The binder covers a patch of helix and loop on a DUF1059 domain-containing protein from the Parcubacteria group. Prolines, leucines, a valine and a tyrosine make this surface largely nonpolar, while lysines add positive charge.

Target: MKKLTCKNVGVECDGVFEADTEDEVIKLAAEHAAAAHNLPKIPPYLEKKCRDFIKGIRDGEANETV

Starting minibinder: SGFSEEEIEALKKKAKKALEEAFEKELEERGVSKKAKEKLRKMLEENIDDVAEVAVEAGPSQIEAVAKLHVSIMMKDEDVQEIIKALG

A model of the two together, with the target as the first chain:
């Protein structure tokens, strides 16, 4: 299970996105950004930040295990 | 009606200007050192084309809002925070 929040990448929003894969989490985040932030797509720099956070690179935390 | 290639290019230029203006205003308000500002400007330039494209896609009325959102995200970035701490 992969997880990302708007606050993880510095957006002041309560958005939370959970899915089985990194790509699915990014898709959920992109749909939210379009609807809530008028951002029709996630710029490449922000997508990289999102993926790095999902992988746990920023905090050194691994994704949770089952 | 869609936008011509000339109109899209003009909108991208407007979006880049809006990004630069939001960036400069934010750094002036924070009192960031000249060294830190130079480094942060280089980081802005690395992403400015991609962000400008997204701003234009959002529409002419949204260009300033997208620019402000991007700069706000940039100011909370960990690498940006480290540069500000180190240089200014």
């Amino acid at each position: 299970m992969k997880k990302l929040t708007c606050k993880n990448v510095g957006v002041e929003c309560d958005g939370v996105f959970e899915a089985d894969t990194e790509d699915e989490v990014i898709k959920l985040a992109a749909e939210h950004a379009a609807a809530a932030h008028n951002l029709p797509k996630i710029p490449p720099y922000l997508e990289k930040k999102c993926r790095d956070f999902i992988k746990g690179i920023r905090d050194g935390e691994a994704n949770e295990t089952v | 009606s869609g936008f011509s290639e000339e109109e899209i290019e003009a909108l991208k230029k407007k979006a880049k200007k809006a990004l630069e203006e939001a960036f400069e205003k934010e750094l002036e308000e924070r009192g960031v050192s000249k060294k830190a500002k130079e480094k942060l400007r280089k980081m802005l330039e690395e992403n400015i084309d991609d962000v400008a494209e997204v701003a234009v896609e959002a529409g002419p009325s949204q260009i300033e809002a997208v620019a402000k959102l991007h700069v706000s995200i940039m100011m909370k970035d960990e690498d940006v925070q480290e540069i500000i701490k180190a240089l200014g």

The binder meets this patch mainly through its second and third helices. All structures and shifts in binding described here are computed predictions, and none comes from measurement. Each design changes binder residues in the parent sequence, the best design so far, and is compared with it.

The first design combines N47D, L69D, I73L and D77T. On the target, Asn47 meets Tyr45, Leu69 grazes His37, Ile73 lies against Val11 and Leu46, and Asp77 forms a salt bridge with Lys49. The result is a far poorer predicted binder, with no reliable placement on the target. Losing the salt bridge while adding charge near nonpolar surface may be responsible.

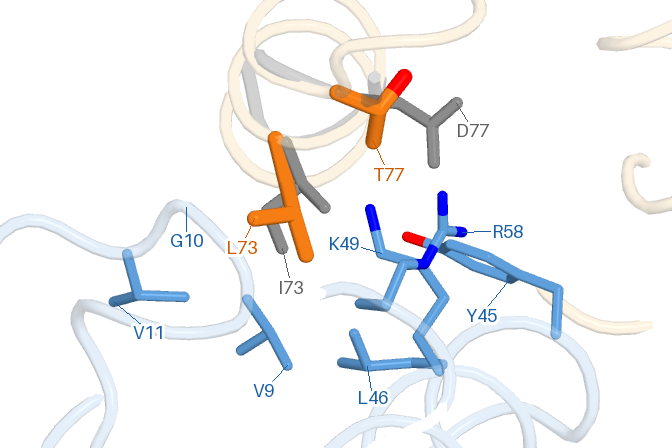
I73L and D77T are overlaid on the parent pose, old side chains gray and new ones orange, with target residues including Val11, Leu46 and Lys49 in blue. Each close-up shows one of several predicted models, with close polar atoms joined by dashes; the description keeps to bonds found in a majority of the models.

Next come E53Q, V54L, E57D and L69Q. Val54 nestles among target Leu39, Pro40, Lys41 and Pro43, Glu57 touches target Pro40 and pairs with Lys41, and Leu69 grazes target His37; Glu53 has no stable partner. This too is a far poorer predicted binder. Its pose is uncertain, but leucine may crowd the space that valine fills.

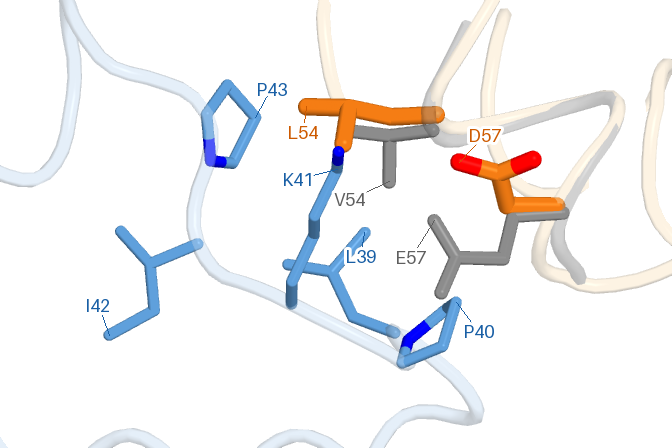
V54L and E57D are overlaid on the parent pose beside target Leu39, Pro40 and Lys41.

E20R, S61D, A65N and S72Q alter residues that have no lasting contact with the target. The design is a better predicted binder and becomes the parent sequence. In helix 3, Asn65 hydrogen-bonds to the backbone of target His37, and Gln72 brushes target Gly10; Arg20 and Asp61 stay unengaged. The new bond, which alanine's side chain cannot make, plausibly helps, though no change is tested alone.

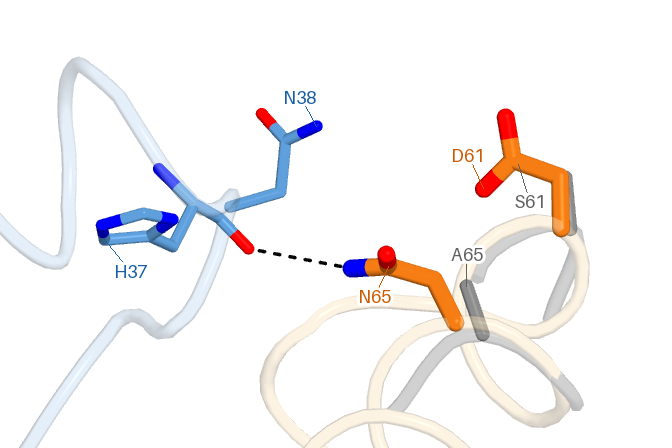
A65N and S61D are shown with target His37 and Asn38.

D50W, V54M, H70L and K76N replace the nestled Val54 and three other contacts: Asp50 with target Pro44, His70 hydrogen-bonded to target Tyr45, and Lys76 with target Gly10. A far poorer predicted binder results, without a dependable pose. The larger side chains on helix 2 may prevent a close approach.

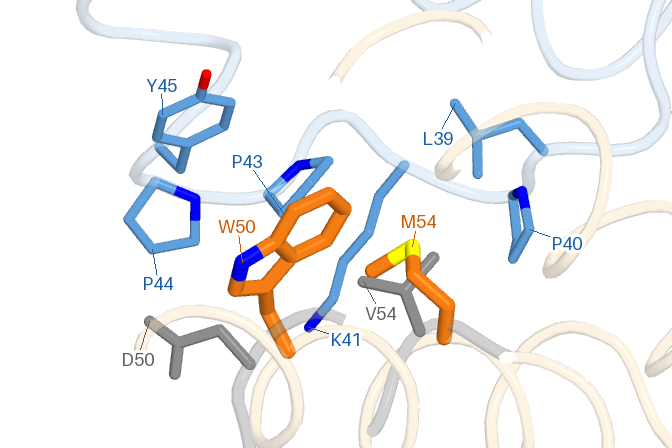
V54M and D50W appear with target Leu39, Pro43 and Pro44.

D50I, E57I, A58W and H70S revisit the contacts with target Pro44, Lys41 and Tyr45, and replace Ala58, which rests on target Pro40. This design is a far poorer predicted binder and cannot be placed with confidence. Isoleucine cannot form a salt bridge, and tryptophan probably needs more room than alanine leaves.

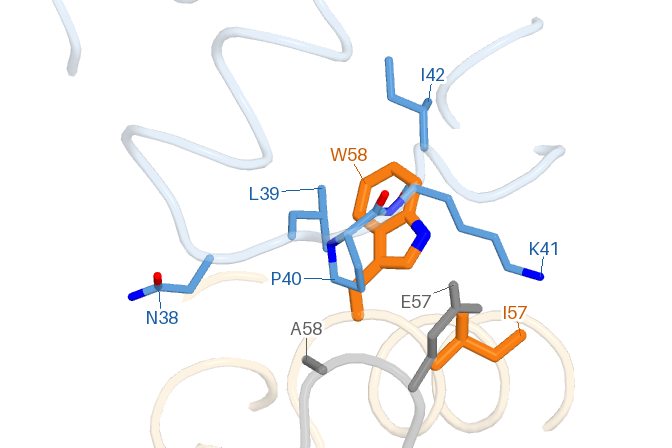
A58W and E57I are overlaid on the parent pose near target Pro40 and Lys41.

Of A22F, K39A, N65K and L69K, the first two lie outside the interface. Asn65 bonds to target His37, and Leu69 now rests on target Val11. The combination is a far poorer predicted binder. No clear pose emerges, but burying lysine's charge against valine would be costly.

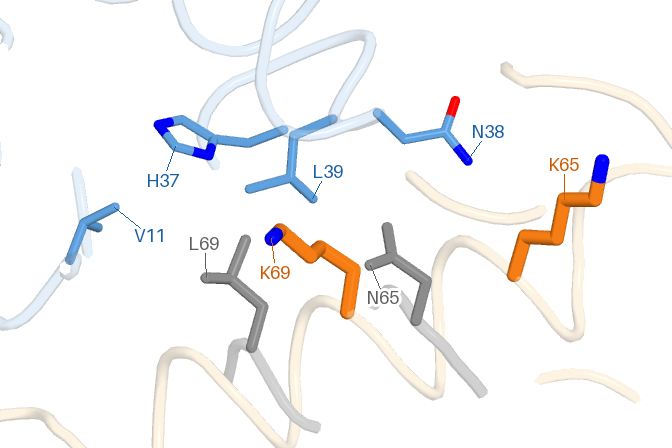
L69K and N65K are shown with target Val11, His37 and Leu39.

N47D, V54P, A58G and N65Y change the helix 2 residues that meet target Tyr45 and the loop around Pro40, along with the partner of target His37. Again the design is a far poorer predicted binder with an unresolved pose. Proline and glycine a turn apart may destabilize the helix.

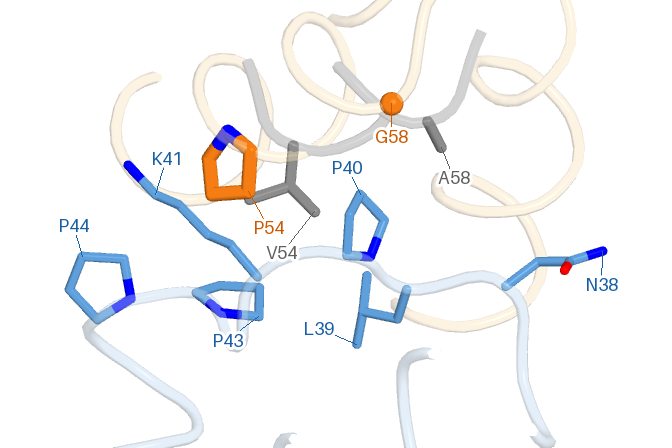
V54P and A58G appear with target Leu39, Pro40 and Pro43.

D50N, E57D, N65D and K76D act on residues touching target Pro44, Lys41, His37 and Gly10, respectively. They yield a far poorer predicted binder that has no trustworthy placement. Similar residues need not be interchangeable: aspartate is shorter than glutamate and lacks asparagine's hydrogen-bond donor, and either difference could matter.

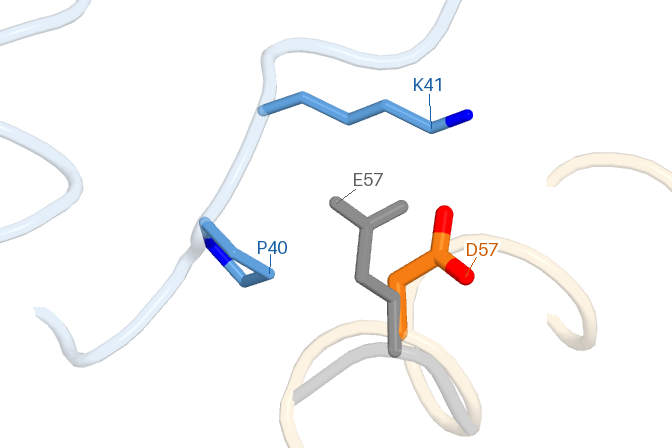
E57D is overlaid on the parent pose beside target Pro40 and Lys41.

The next design carries E57D, Q62G, I73V and K76R. Gln62, in a binder loop, hydrogen-bonds to target Asn38, while the others touch target Pro40 and Lys41, Val11 and Leu46, and Gly10. It is a poorer predicted binder. Asp57 keeps its salt bridge and Arg76 adds one to target Glu12, but Gly62 loses contact, Val73 only skims the surface, and binder Asp79 loses a salt bridge to target Arg58. These losses apparently outweigh the added charge pair.

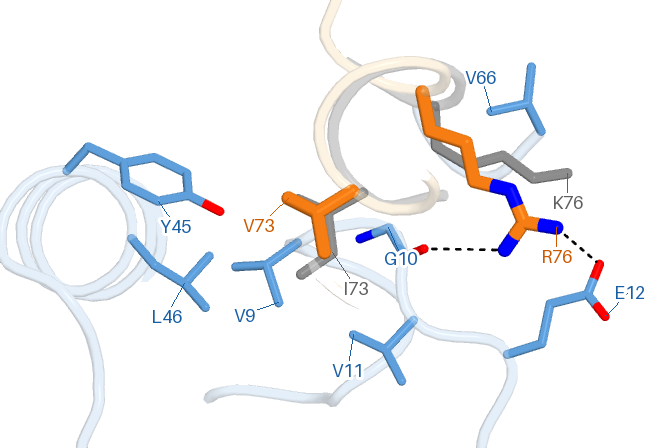
I73V and K76R are shown with target Val11, Glu12 and Leu46.

D50V, Q62E, Q72M and E78L replace the neighbors of target Pro44, Asn38, Gly10 and Glu61, the last a pairing of like charges. This is a far poorer predicted binder, despite removing that possible repulsion. With no reliable pose, the contacts cannot say why.

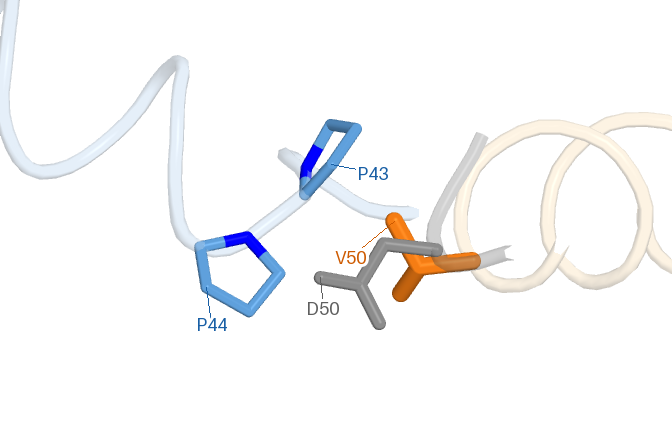
D50V appears with target Pro43 and Pro44.

H70M and E82G replace the histidine bonded to target Tyr45 and a helix 4 glutamate with no steady partner. The pair makes a better predicted binder and is carried forward. Met70 lies against target Pro43 and Leu46, while target Tyr45 gains packing from binder Met74 and a hydrogen bond from binder Asp77. Binder Val51 shifts from that tyrosine to target Pro43, and binder Asn65 and Val66 lose their contacts with target His37 and Leu39. Flexible, nonpolar methionine probably suits this patch, although E82G may contribute.

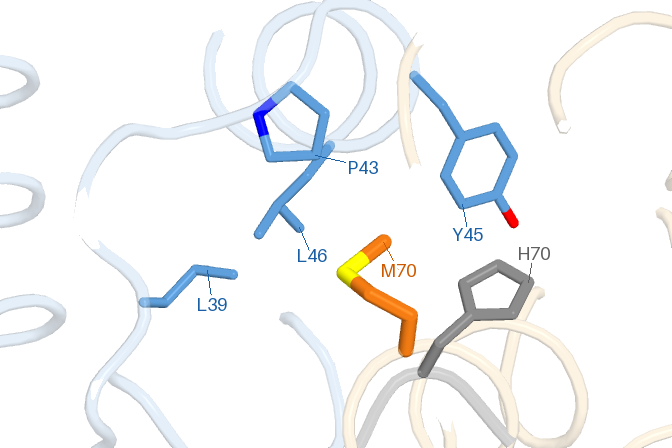
H70M is shown with target Pro43, Tyr45 and Leu46.

In N47P, E53F, Q62M and M74D, the outgoing Asn47 and Met74 both touch target Tyr45, Gln62 bonds to target Asn38, and Glu53 is free. The design is a far poorer predicted binder. Pro47 and Met62 still touch their partners, Phe53 finds none, and binder Asp74 and Asp50 hydrogen-bond to the tyrosine. However, binder Met70 loses its packing and Asp77 its hydrogen bond, suggesting that the new polar contacts are a poor exchange.

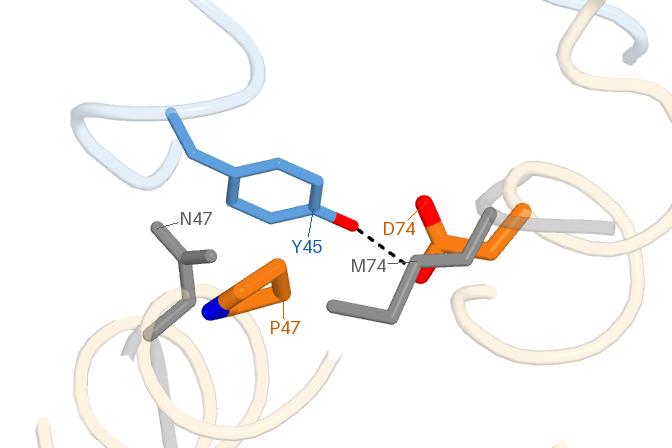
M74D and N47P appear with target Tyr45.

A22E, K39V, N47H and D50P change two residues outside the interface and two that rest on target Tyr45 and Pro44. The outcome is a better predicted binder, which becomes the parent sequence. His47 and Pro50 keep the same partners, and Glu22 and Val39 have none. Binder Asn65 and Val66 regain their lost contacts, and Ile73 reaches target Lys49. The two new rings may seat helix 2 more favorably, though their effect is not isolated.

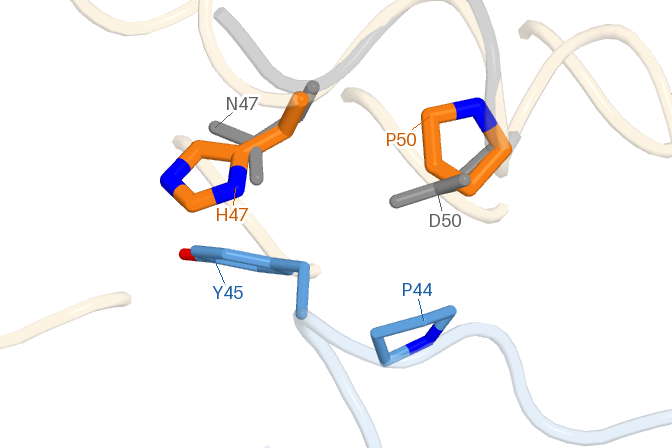
D50P and N47H are shown with target Pro44 and Tyr45.

P50M, V51F, V54F and D79Q replace the residues against target Pro44, Pro43 and the Leu39 loop, plus the salt-bridge partner of target Arg58. This gives a far poorer predicted binder with no settled pose. Two phenylalanines probably overfill the space that held valines.

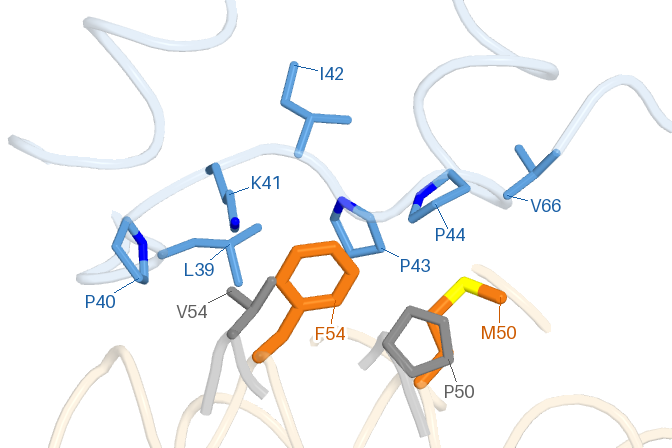
V54F and P50M appear with target Pro40, Pro43 and Pro44.

A58I, V66A, L69M and D77E follow. On the target, Ala58 touches Pro40, Val66 and Leu69 share Leu39, Leu69 also meets Val11, and Asp77 engages Tyr45 and Lys49. The design is a far poorer predicted binder whose position is uncertain. Crowding at 58, a gap at 66 or altered reach at 77 could each contribute.

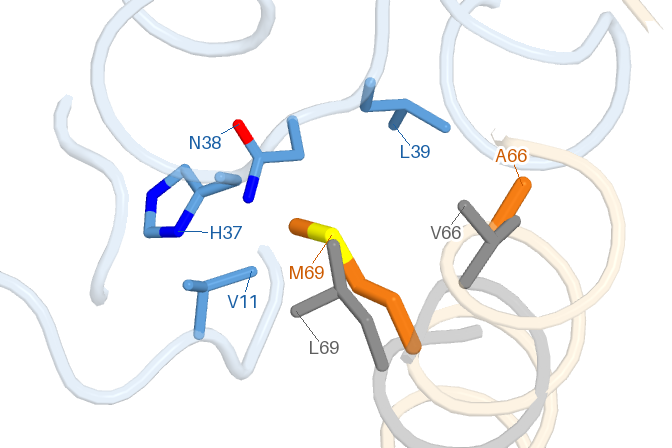
L69M and V66A are shown with target Val11 and Leu39.

V66I, L69M, I73V and E78M alter the helix 3 residues covering target Val11, Leu39, Leu46 and Lys49, and a glutamate that grazes target Arg58. A poorer predicted binder results. Ile66 keeps its contact and Met69 adds target His37, but Val73 retains only target Leu46 and Met78 has no partner. As in the earlier I73V design, valine seems too short.

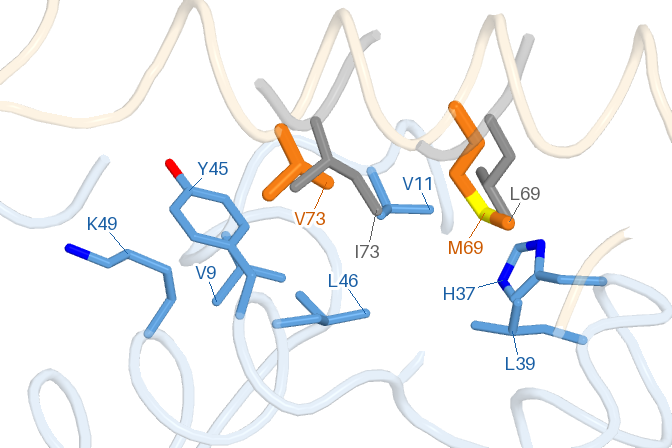
I73V and L69M appear with target Val11, His37 and Leu46.

Among G2S, V32A, V51I and E53D, only the change at 51 affects a contact, with target Pro43. The design is a better predicted binder, and all four changes are kept. Ile51 still meets that proline, the other three remain unengaged, and binder Ile73 loses contact with target Lys49. Isoleucine may fill the space more fully, but the contacts do not clearly explain the gain.

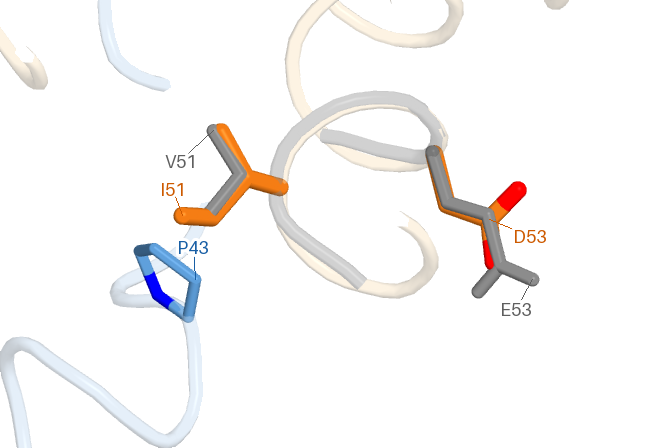
V51I and E53D are shown with target Pro43.

I51L, E57D, M70A and M74L replace nonpolar residues on target Pro43, Leu46 and Tyr45, and the glutamate paired with target Lys41. This is a far poorer predicted binder. Both leucines keep their partners, but Ala70 loses contact, and Asp57 touches target Pro40 without forming the salt bridge. The lost packing and charge pair are the likely causes.

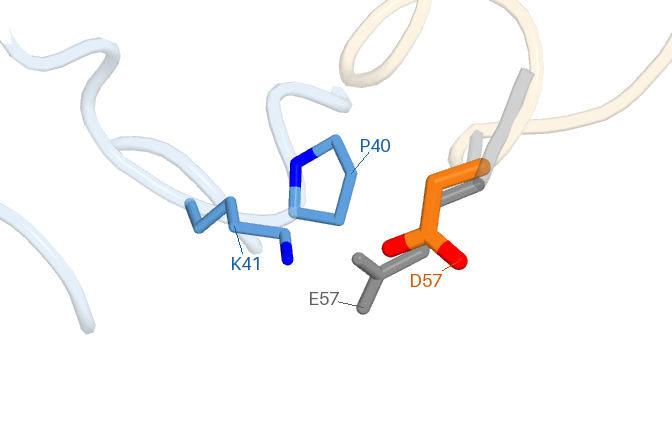
E57D appears with target Pro40 and Lys41.

The best design overall carries G2S, E20R, A22E, V32A, K39V, N47H, D50P, V51I, E53D, S61D, A65N, H70M, S72Q and E82G. It is a far better predicted binder than the starting sequence, with a confidently modelled interface.

Final sequence: SSFSEEEIEALKKKAKKALREEFEKELEERGASKKAKEVLRKMLEEHIDPIADVAVEAGPDQIENVAKLMVQIMMKDEDVQGIIKALG

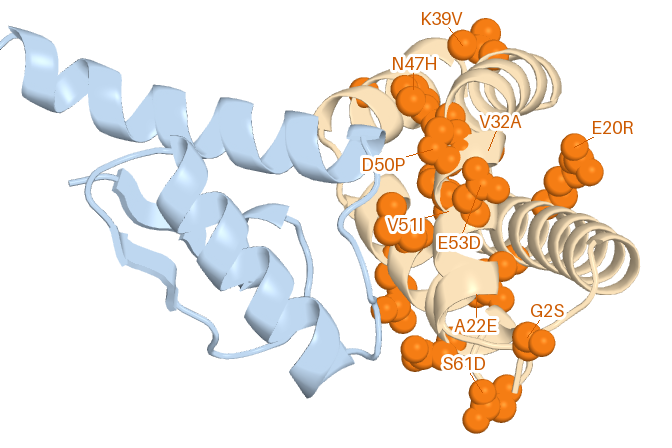
The final complex shows the target in pale blue and the binder in pale orange, with side chains that differ from the start as orange spheres.

Against this target, the predictions favor closely fitted nonpolar side chains bordered by polar contacts. On binder helix 2, His47 and Pro50 meet target Tyr45 and Pro44, Ile51 meets target Pro43, and compact Val54 and Ala58 fit the loop around target Pro40. On helix 3, Val66, Leu69, Met70, Ile73 and Met74 cover target Val11, Leu39, Pro43, Tyr45 and Leu46, with sufficient length apparently important at 70 and 73. The acidic Glu57 and Asp77 pair with target Lys41 and Lys49, while the amides of Gln62 and Asn65 bond to target Asn38 and the His37 backbone.

The predictions disfavor added bulk at binder positions 54 and 58, polar or charged residues at 69, small side chains at 70 and 73, and removal of the charges facing the two lysines. Because every design changes several residues together, these preferences are inferences from combinations.